Designing a minibinder against Immunity protein 8

The target is Immunity protein 8 from Paenibacillaceae, or possibly one domain of it.

Target sequence: MEQVGLTYRLETDGAVYKNESVEASVITDIIYGFDSNWEDFIVLEPSLPLEDSIYLQAATEGEGLGGIIVEIRFVYADESFKHYDYKTTDKGEVIRMFLEYWGAQKLPDLSQWNDVTSTFS

Starting binder sequence: SREEELEAIVKEARELVEALISSGRYEVKFKRMGDSGRLAIRDKKTGQLAKWPKITLREVLAILRKFYEKLIRESQ

Predicted structure:
């Protein structure tokens, strides 16, 4: 019987971390290192949907502005989806969101996020 | 076939990337990752950078079409 539990895959520029290589320090260092580079991003994917979420991802928004966009995607049984984003300059809150998603299997609070699903249609 | 559909999507996406770059207004990076893609678009006039680290190929195409439609509209 396969052991039940979530594993994670983490992707950034030039590296893919399988579950055993994903650590709090890795997540922290990647996000803390965001520098408005074209290639500054992180994608964190659970092995099974976490409350219907198939990933949490973040990227730098623009050069010299320090902006970070965080995105979460939900996919449902009928193949419909929802996509939300949140913009901030606070690396600390982004790091906390990722650590909770990975380490506590807890979604970020979406109350201040924007539904941007229509961007993709 | 599904493979033929995805190849047609990628072909149109690459054509739109080329058109956006050729306009002189945008820098664009598109990378296909199987049935998904990674897309980044920088508006050279404003410095704004939009990135989608992992989305479906159909979503890549939809976004590129929206940028192209915006480009055409704003150049009139």
């Amino acid at each position: 019987m396969e052991q039940v539990g979530l594993t994670y895959r983490l992707e950034t520029d030039g590296a893919v971390y399988k579950n055993e290589s994903v650590e709090a320090s890795v997540i922290t260092d990647i996000i803390y290192g965001f520098d408005s580079n074209w290639e500054d991003f992180i994608v964190l994917e659970p092995s099974l949907p976490l409350e219907d979420s198939i990933y949490l991802q973040a990227a730098t928004e623009g050069e010299g502005l320090g902006g970070i966009i965080v995105e979460i995607r939900f996919v449902y049984a009928d193949e419909s989806f929802k996509h939300y984003d949140y913009k901030t300059t606070d690396k600390g809150e982004v790091i906390r969101m990722f650590l909770e998603y990975w380490g506590a299997q807890k979604l970020p609070d979406l109350s201040q996020w924007n539904d941007v699903t229509s961007t993709f249609s | 076939s599904r493979e033929e559909e995805l190849e047609a999507i990628v072909k149109e996406a690459r054509e739109l990337v080329e058109a956006l770059i050729s306009s002189g207004r945008y820098e664009v990076k598109f990378k296909r990752m199987g049935d998904s893609g990674r897309l980044a678009i920088r508006d050279k006039k404003t410095g704004q950078l939009a990135k989608w680290p992992k989305i479906t190929l159909r979503e890549v195409l939809a976004i590129l079409r929206k940028f192209y439609e915006k480009l055409i509209r704003e150049s009139q």

All structures and outcomes described here are computed predictions, and none has been tested by experiment.

Trial 1 makes the changes E27D and E59L. Binder Glu27, on the first strand, rests against target Trp38, while binder Glu59, on the second helix, forms a salt bridge with target Arg73 and touches target Phe120. The variant is predicted to bind worse than the start. The model cannot place it reliably on the target. Leucine cannot pair with Arg73, which is a plausible cause, but shortening residue 27 may also matter.

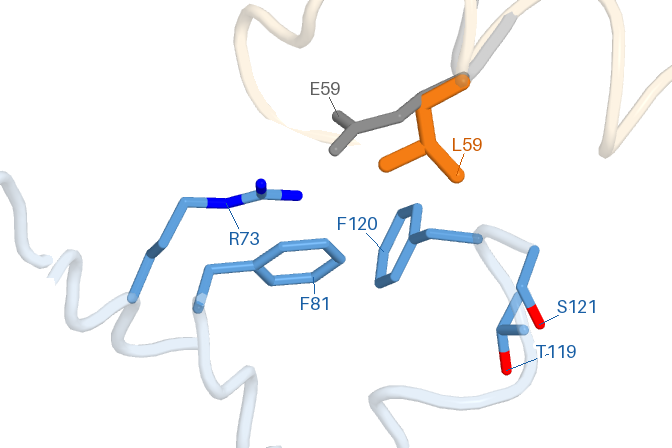
E59L overlaid on the earlier pose, with the old side chain in gray, the new one in orange, and target residues including Arg73 and Phe120 in blue. These views use one predicted model apiece and draw its polar contacts as dashes; the description keeps to bonds found in a majority of the models.

Trial 2 combines I55V and E59Y. Binder Ile55, in the loop before the second helix, shares target Phe120 with the salt-bridging binder Glu59. Together the changes are expected to hurt. No dependable binding position emerges. Tyrosine removes the negative charge facing target Arg73, and valine offers Phe120 less hydrophobic surface, so either could be responsible.

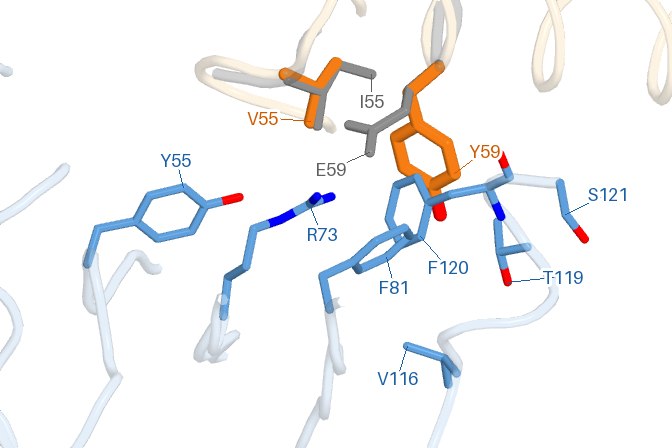
E59Y and I55V overlaid on the earlier pose, near target Tyr55, Arg73 and Phe120.

Trial 3 introduces A40K and Q48T. Binder Ala40, on the second strand, lies against target Trp38, whereas binder Gln48, on the third, has no consistent partner. The result is a predicted loss, and the binder's placement becomes uncertain. A long, charged lysine may not fit where a methyl group meets the tryptophan ring, though its effect is not separated from that of Q48T.

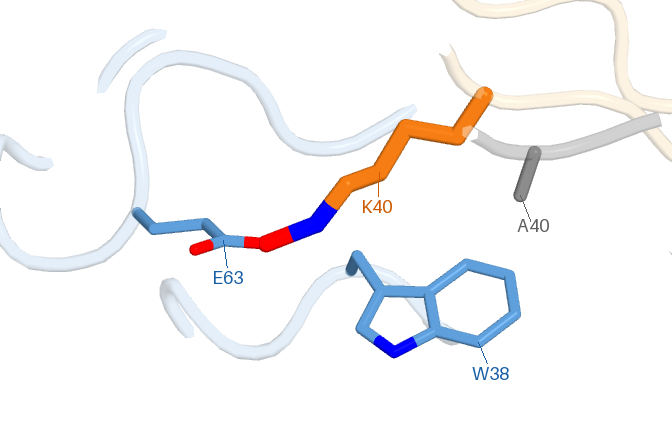
A40K with target Trp38 and Glu63.

Trial 4 pairs K29N with A40S. Both original binder residues touch target Trp38, and Lys29, on the first strand, also forms a salt bridge with target Glu39. By the model, this variant is less likely to bind. It has no well-defined position on the target. Asparagine lacks lysine's charge and long hydrocarbon stem, and serine adds a hydroxyl, so the pair probably makes a poorer seat for Trp38.

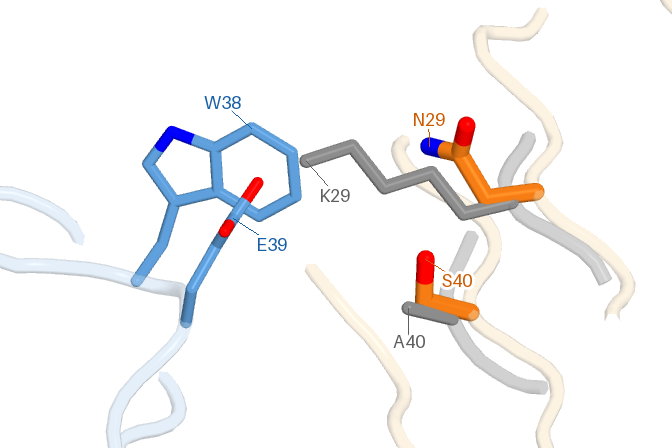
K29N and A40S beside target Trp38 and Glu39.

Trial 5 makes Q48K and A62V. Binder Gln48 has no lasting contact with the target, and binder Ala62, on the second helix, only grazes target Phe120 and Ser121. The pair is predicted to be advantageous and is carried forward as the best design so far. Val62 now sits against both target residues, while Lys48 still has no partner. The larger hydrophobic side chain plausibly fills a gap, although a contribution from the added charge cannot be excluded.

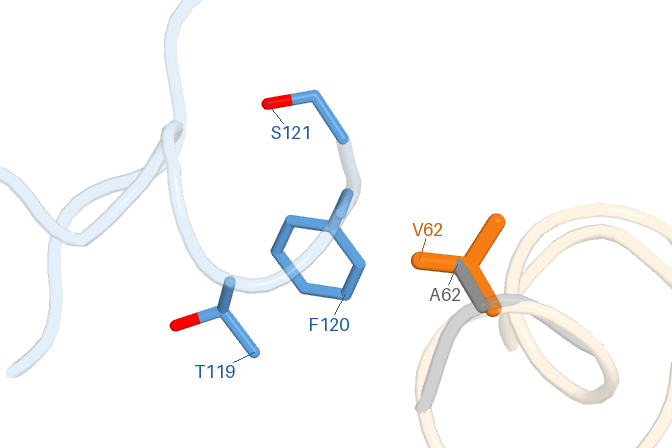
A62V with target Thr119, Phe120 and Ser121.

Trial 6 alters the second strand with R38L and A40T. Binder Arg38 forms a salt bridge with target Glu11 and lies along target Phe41, and binder Ala40 meets target Trp38. The variant is predicted to bind worse than the best design so far. Leu38 and Thr40 keep the aromatic contacts, but the salt bridge is gone. Binder Glu27 and Arg42 also lose touch with Trp38, and binder Lys51 gains contact with target Glu39 while losing its hydrogen bond to the backbone of target Asn37. The missing charge may be costly, and the branched threonine may disturb the fit around Trp38.

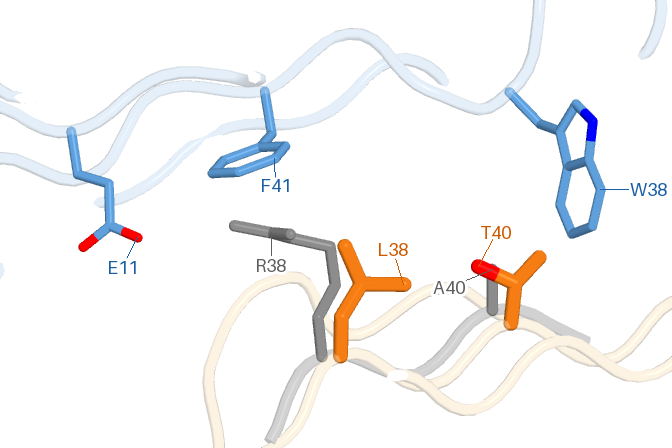
R38L and A40T with target Glu11, Trp38 and Phe41.

Trial 7 brings in K51R and E59R. Binder Lys51, on the third strand, nestles among target Trp38, Ala59 and Thr60, hydrogen bonding to the target backbone at Asn37, Trp38 and Thr60 and to the Thr60 side chain. Binder Glu59 contacts target Arg73 and Phe120. These changes are predicted to be damaging. The binder docks differently, with Arg51 against target Glu39 and Phe41 and Arg59 left without a partner. Arginine's broad tip may not fit the lysine's site, and a positive residue 59 would likely repel Arg73.

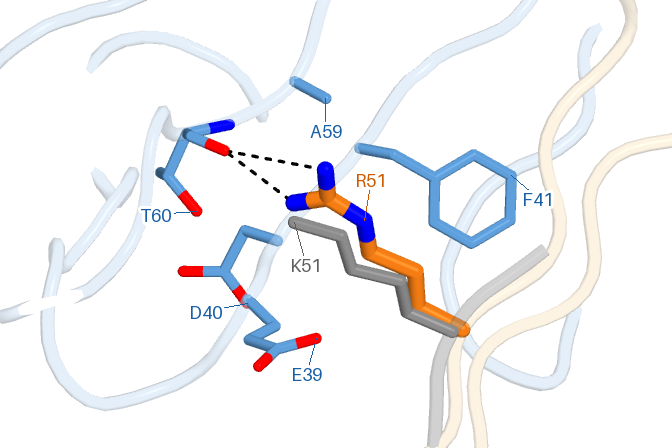
K51R, with the old binder overlaid on the new pose, near target Glu39, Phe41 and Thr60.

Trial 8 is the single change L49R. Binder Leu49, on the third strand, leans on target Trp38. The change is expected to hurt. Arg49 leaves the tryptophan for target Gly62 and Glu63, forming a salt bridge with the latter. That charge pair apparently does not repay the loss of hydrophobic contact, perhaps because water competes well for charged groups at a protein surface.

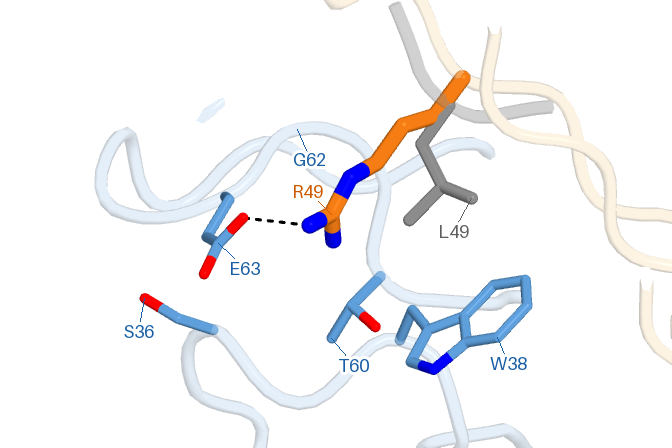
L49R with target Trp38, Gly62 and Glu63.

Trial 9 combines K29M and E59W. Binder Lys29 pairs with target Glu39 and touches target Trp38, while binder Glu59 pairs with target Arg73 and touches target Phe120. The predicted loss is large. The model finds no reliable arrangement for the complex. Removing both salt bridges is a likely reason, and the bulky tryptophan may also be hard to accommodate.

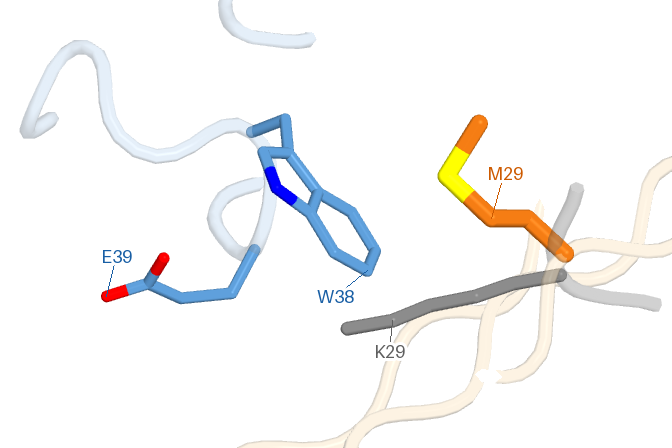
K29M beside target Trp38 and Glu39.

Trial 10 makes only E59D, shortening by one carbon the binder glutamate that contacts target Arg73 and Phe120. The variant is predicted to bind far better and becomes the best design so far. Asp59 keeps both the salt bridge and the contact with Phe120, while binder Ile63 stops touching target Thr119. These contacts do not explain so large a gain. One possibility is that the shorter, less flexible acid holds its charge in a more favorable position.

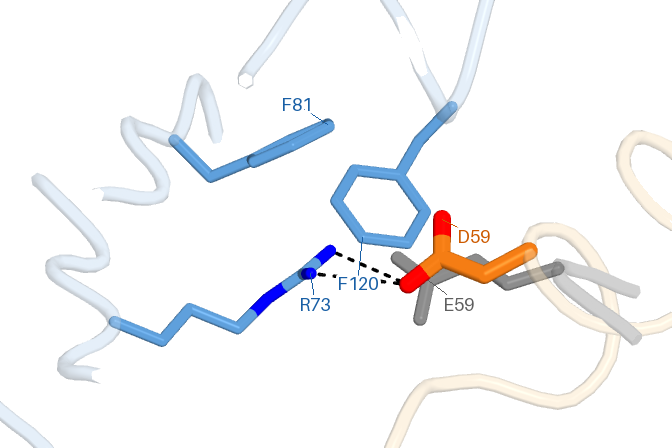
E59D with target Arg73, Phe81 and Phe120.

Trial 11 introduces L49H and K54R. Binder Leu49 now touches target Trp38 and Gly62. Binder Lys54, in the loop after the third strand, forms a salt bridge with target Glu45, lies against target Val43 and Tyr55, and hydrogen bonds through its backbone to target Tyr55 and Gln57. The model makes this variant less likely to bind. His49 hydrogen bonds to the Gly62 backbone but leaves Trp38. Arg54 keeps its backbone bonds but trades Glu45 for target Glu11, close to the positive target Arg9. Either the lost tryptophan contact or the rearranged charges could account for the result.

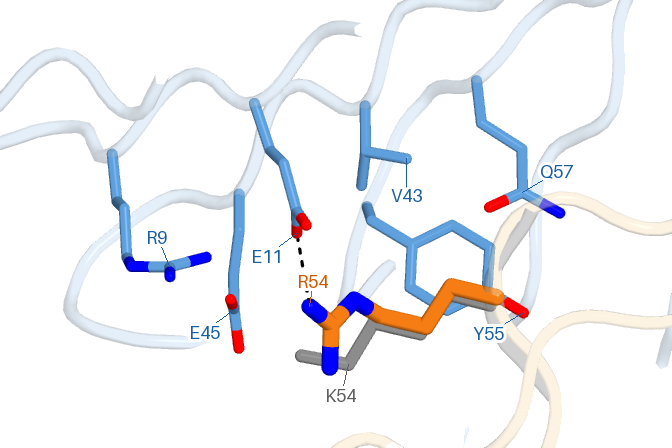
K54R among target Arg9, Glu11, Glu45 and Tyr55.

Trial 12 makes M33L and A50K. Binder Met33, on the first strand, brushes target Glu11, and binder Ala50, on the third, is just within reach of target Glu61. The outcome is a predicted gain, and both changes join the best design so far. Leu33 has no regular target contact and Lys50 only skims target Ile69, so the contacts offer no clear explanation, and neither change can be credited alone.

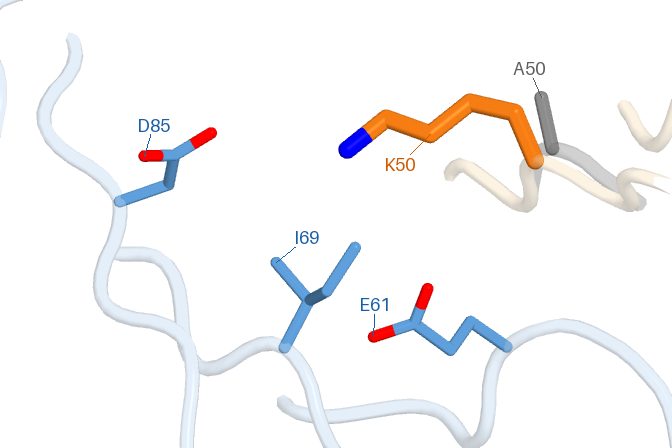
A50K with target Glu61, Ile69 and Asp85.

Trial 13 pairs A13S, in the binder's first helix, with D35E, in a binder loop. Neither original residue engages the target. The changes are predicted to be tolerated, with about the same outcome as the best design so far, and are not kept. Ser13 and Glu35 also stay out of the interface, which probably explains the lack of effect.

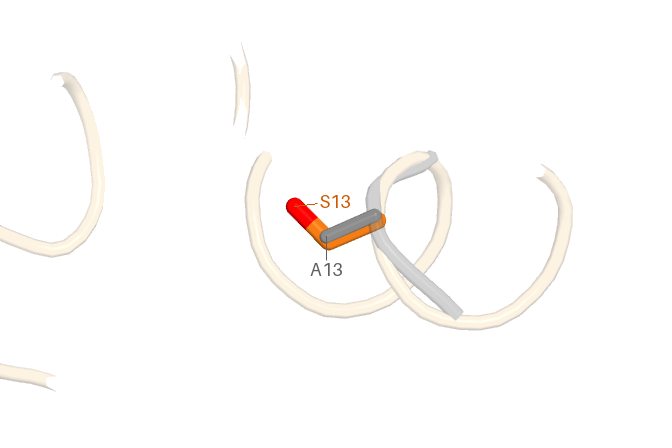
A13S, with no target residue near enough to draw.

Trial 14 combines A13S with E18D, both at positions on the binder's first helix that lack a target partner. Predicted binding is essentially unchanged, and the best design so far stands. Neither new side chain engages the target. Binder Ile63 regains its contact with target Thr119 without evident benefit, suggesting that this contact counts for little.

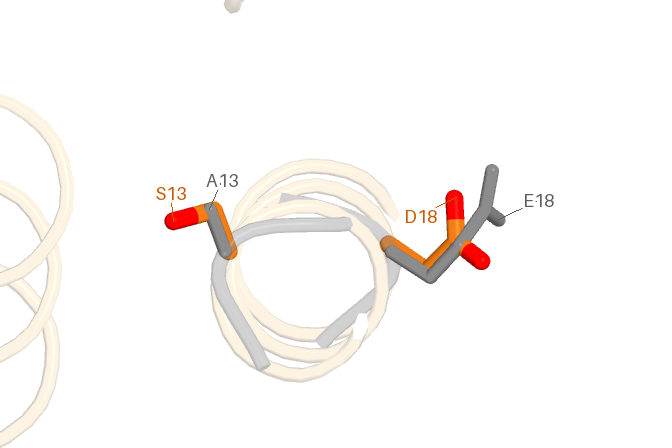
A13S and E18D, with no target residue within drawing range.

Trial 15 makes K50A and V62A, restoring two starting residues. Binder Lys50 lightly touches target Ile69, and binder Val62 sits against target Phe120 and Ser121. This variant is predicted to bind worse. Ala50 has no steady partner, and Ala62 keeps Phe120 but loses Ser121. At least one of the two larger side chains therefore appears useful. The contacts point toward valine, but the trial does not separate them.

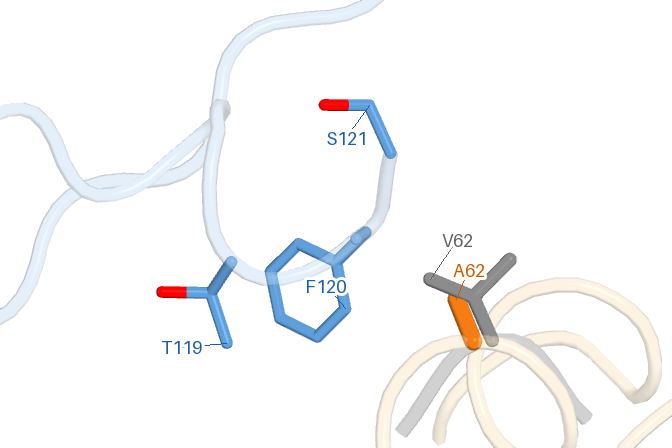
V62A beside target Thr119, Phe120 and Ser121.

Trial 16 is the single change K70Q. Binder Lys70 lies further along the second helix and makes no sustained target contact. The change is predicted to be neutral and is not carried forward. Gln70 is equally unengaged, so a positive charge here seems dispensable.

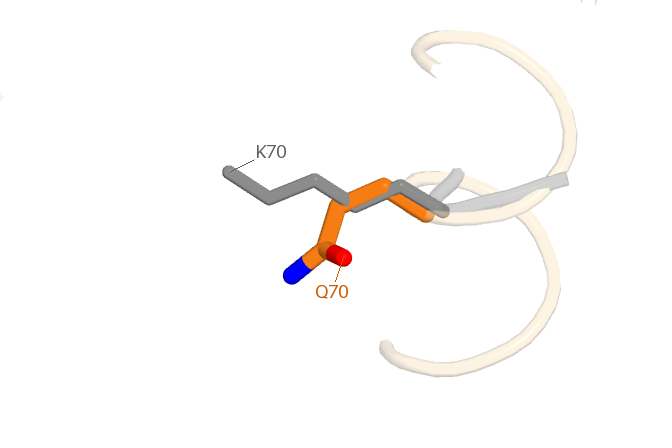
K70Q, with no target residue close enough to show.

Trial 17 alters the third strand with L49V and W52Y. Binder Leu49 touches target Trp38 and Gly62, and binder Trp52 rests on target Phe120. The pair is expected to hurt. Both new residues keep the same partners, but binder Lys51 loses its hydrogen bond to the backbone of target Asp40. The smaller side chains may fill their sites less fully and shift the strand, though their separate effects are unknown.

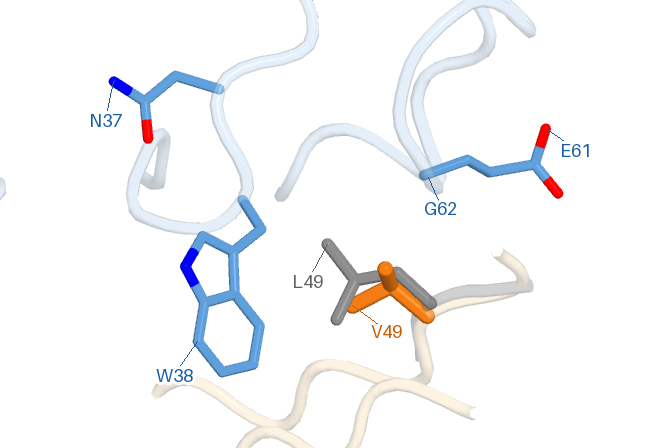
L49V with target Asn37, Trp38, Glu61 and Gly62.

The best design overall comes from trial 12 and carries M33L, Q48K, A50K, E59D and A62V. It is predicted to bind far better than the start, and its interface is modelled with confidence.

Final binder sequence: SREEELEAIVKEARELVEALISSGRYEVKFKRLGDSGRLAIRDKKTGKLKKWPKITLRDVLVILRKFYEKLIRESQ

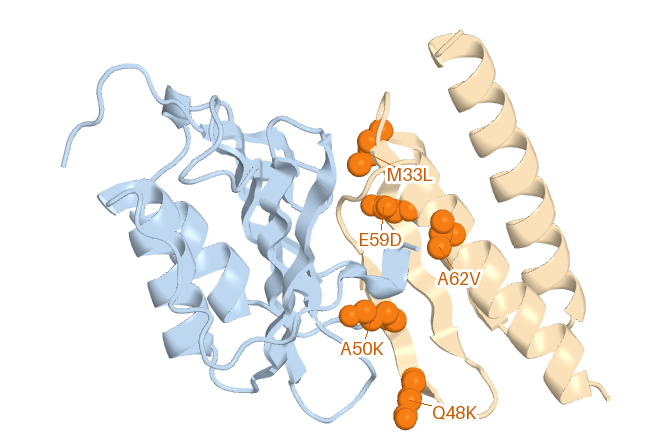
The final complex, with the target in pale blue, the binder in pale orange, and side chains that differ from the start as orange spheres.

The predictions favor a binder that fits closely around two aromatic target residues. Target Trp38 is surrounded by binder Glu27, Lys29, Ala40, Arg42 and Leu49. Leucine is preferred to arginine at position 49, and every variant that replaces it or enlarges Ala40 fares worse, although most also carry a second change. Target Phe120 is met by binder Trp52, Ile55, Val62 and Ile63, where the paired changes argue for keeping hydrophobic bulk.

Among the polar positions, the clearest predicted preference is for a short acid, aspartate, at binder position 59, opposite target Arg73. The favored design also keeps Lys51 hydrogen bonded to the target backbone at Asn37, Asp40 and Thr60, and Lys66 to the target backbone at Ser118, Thr119 and Ser121. Binder Lys29, Arg38, Arg42 and Lys54 supply positive charges for target Glu39, Glu11, Glu63 and Glu45, respectively, and binder Pro53 lies against target Phe41, Gln57 and Ala59. Arg42, Pro53, Ile63 and Lys66 are never varied, so their value is inferred from contacts alone.

On this evidence, a binder should avoid an uncharged or positive residue at 59, arginine in place of Lys51 or Lys54, the loss of existing salt bridges, and new polar contacts made at the expense of contact with target Trp38.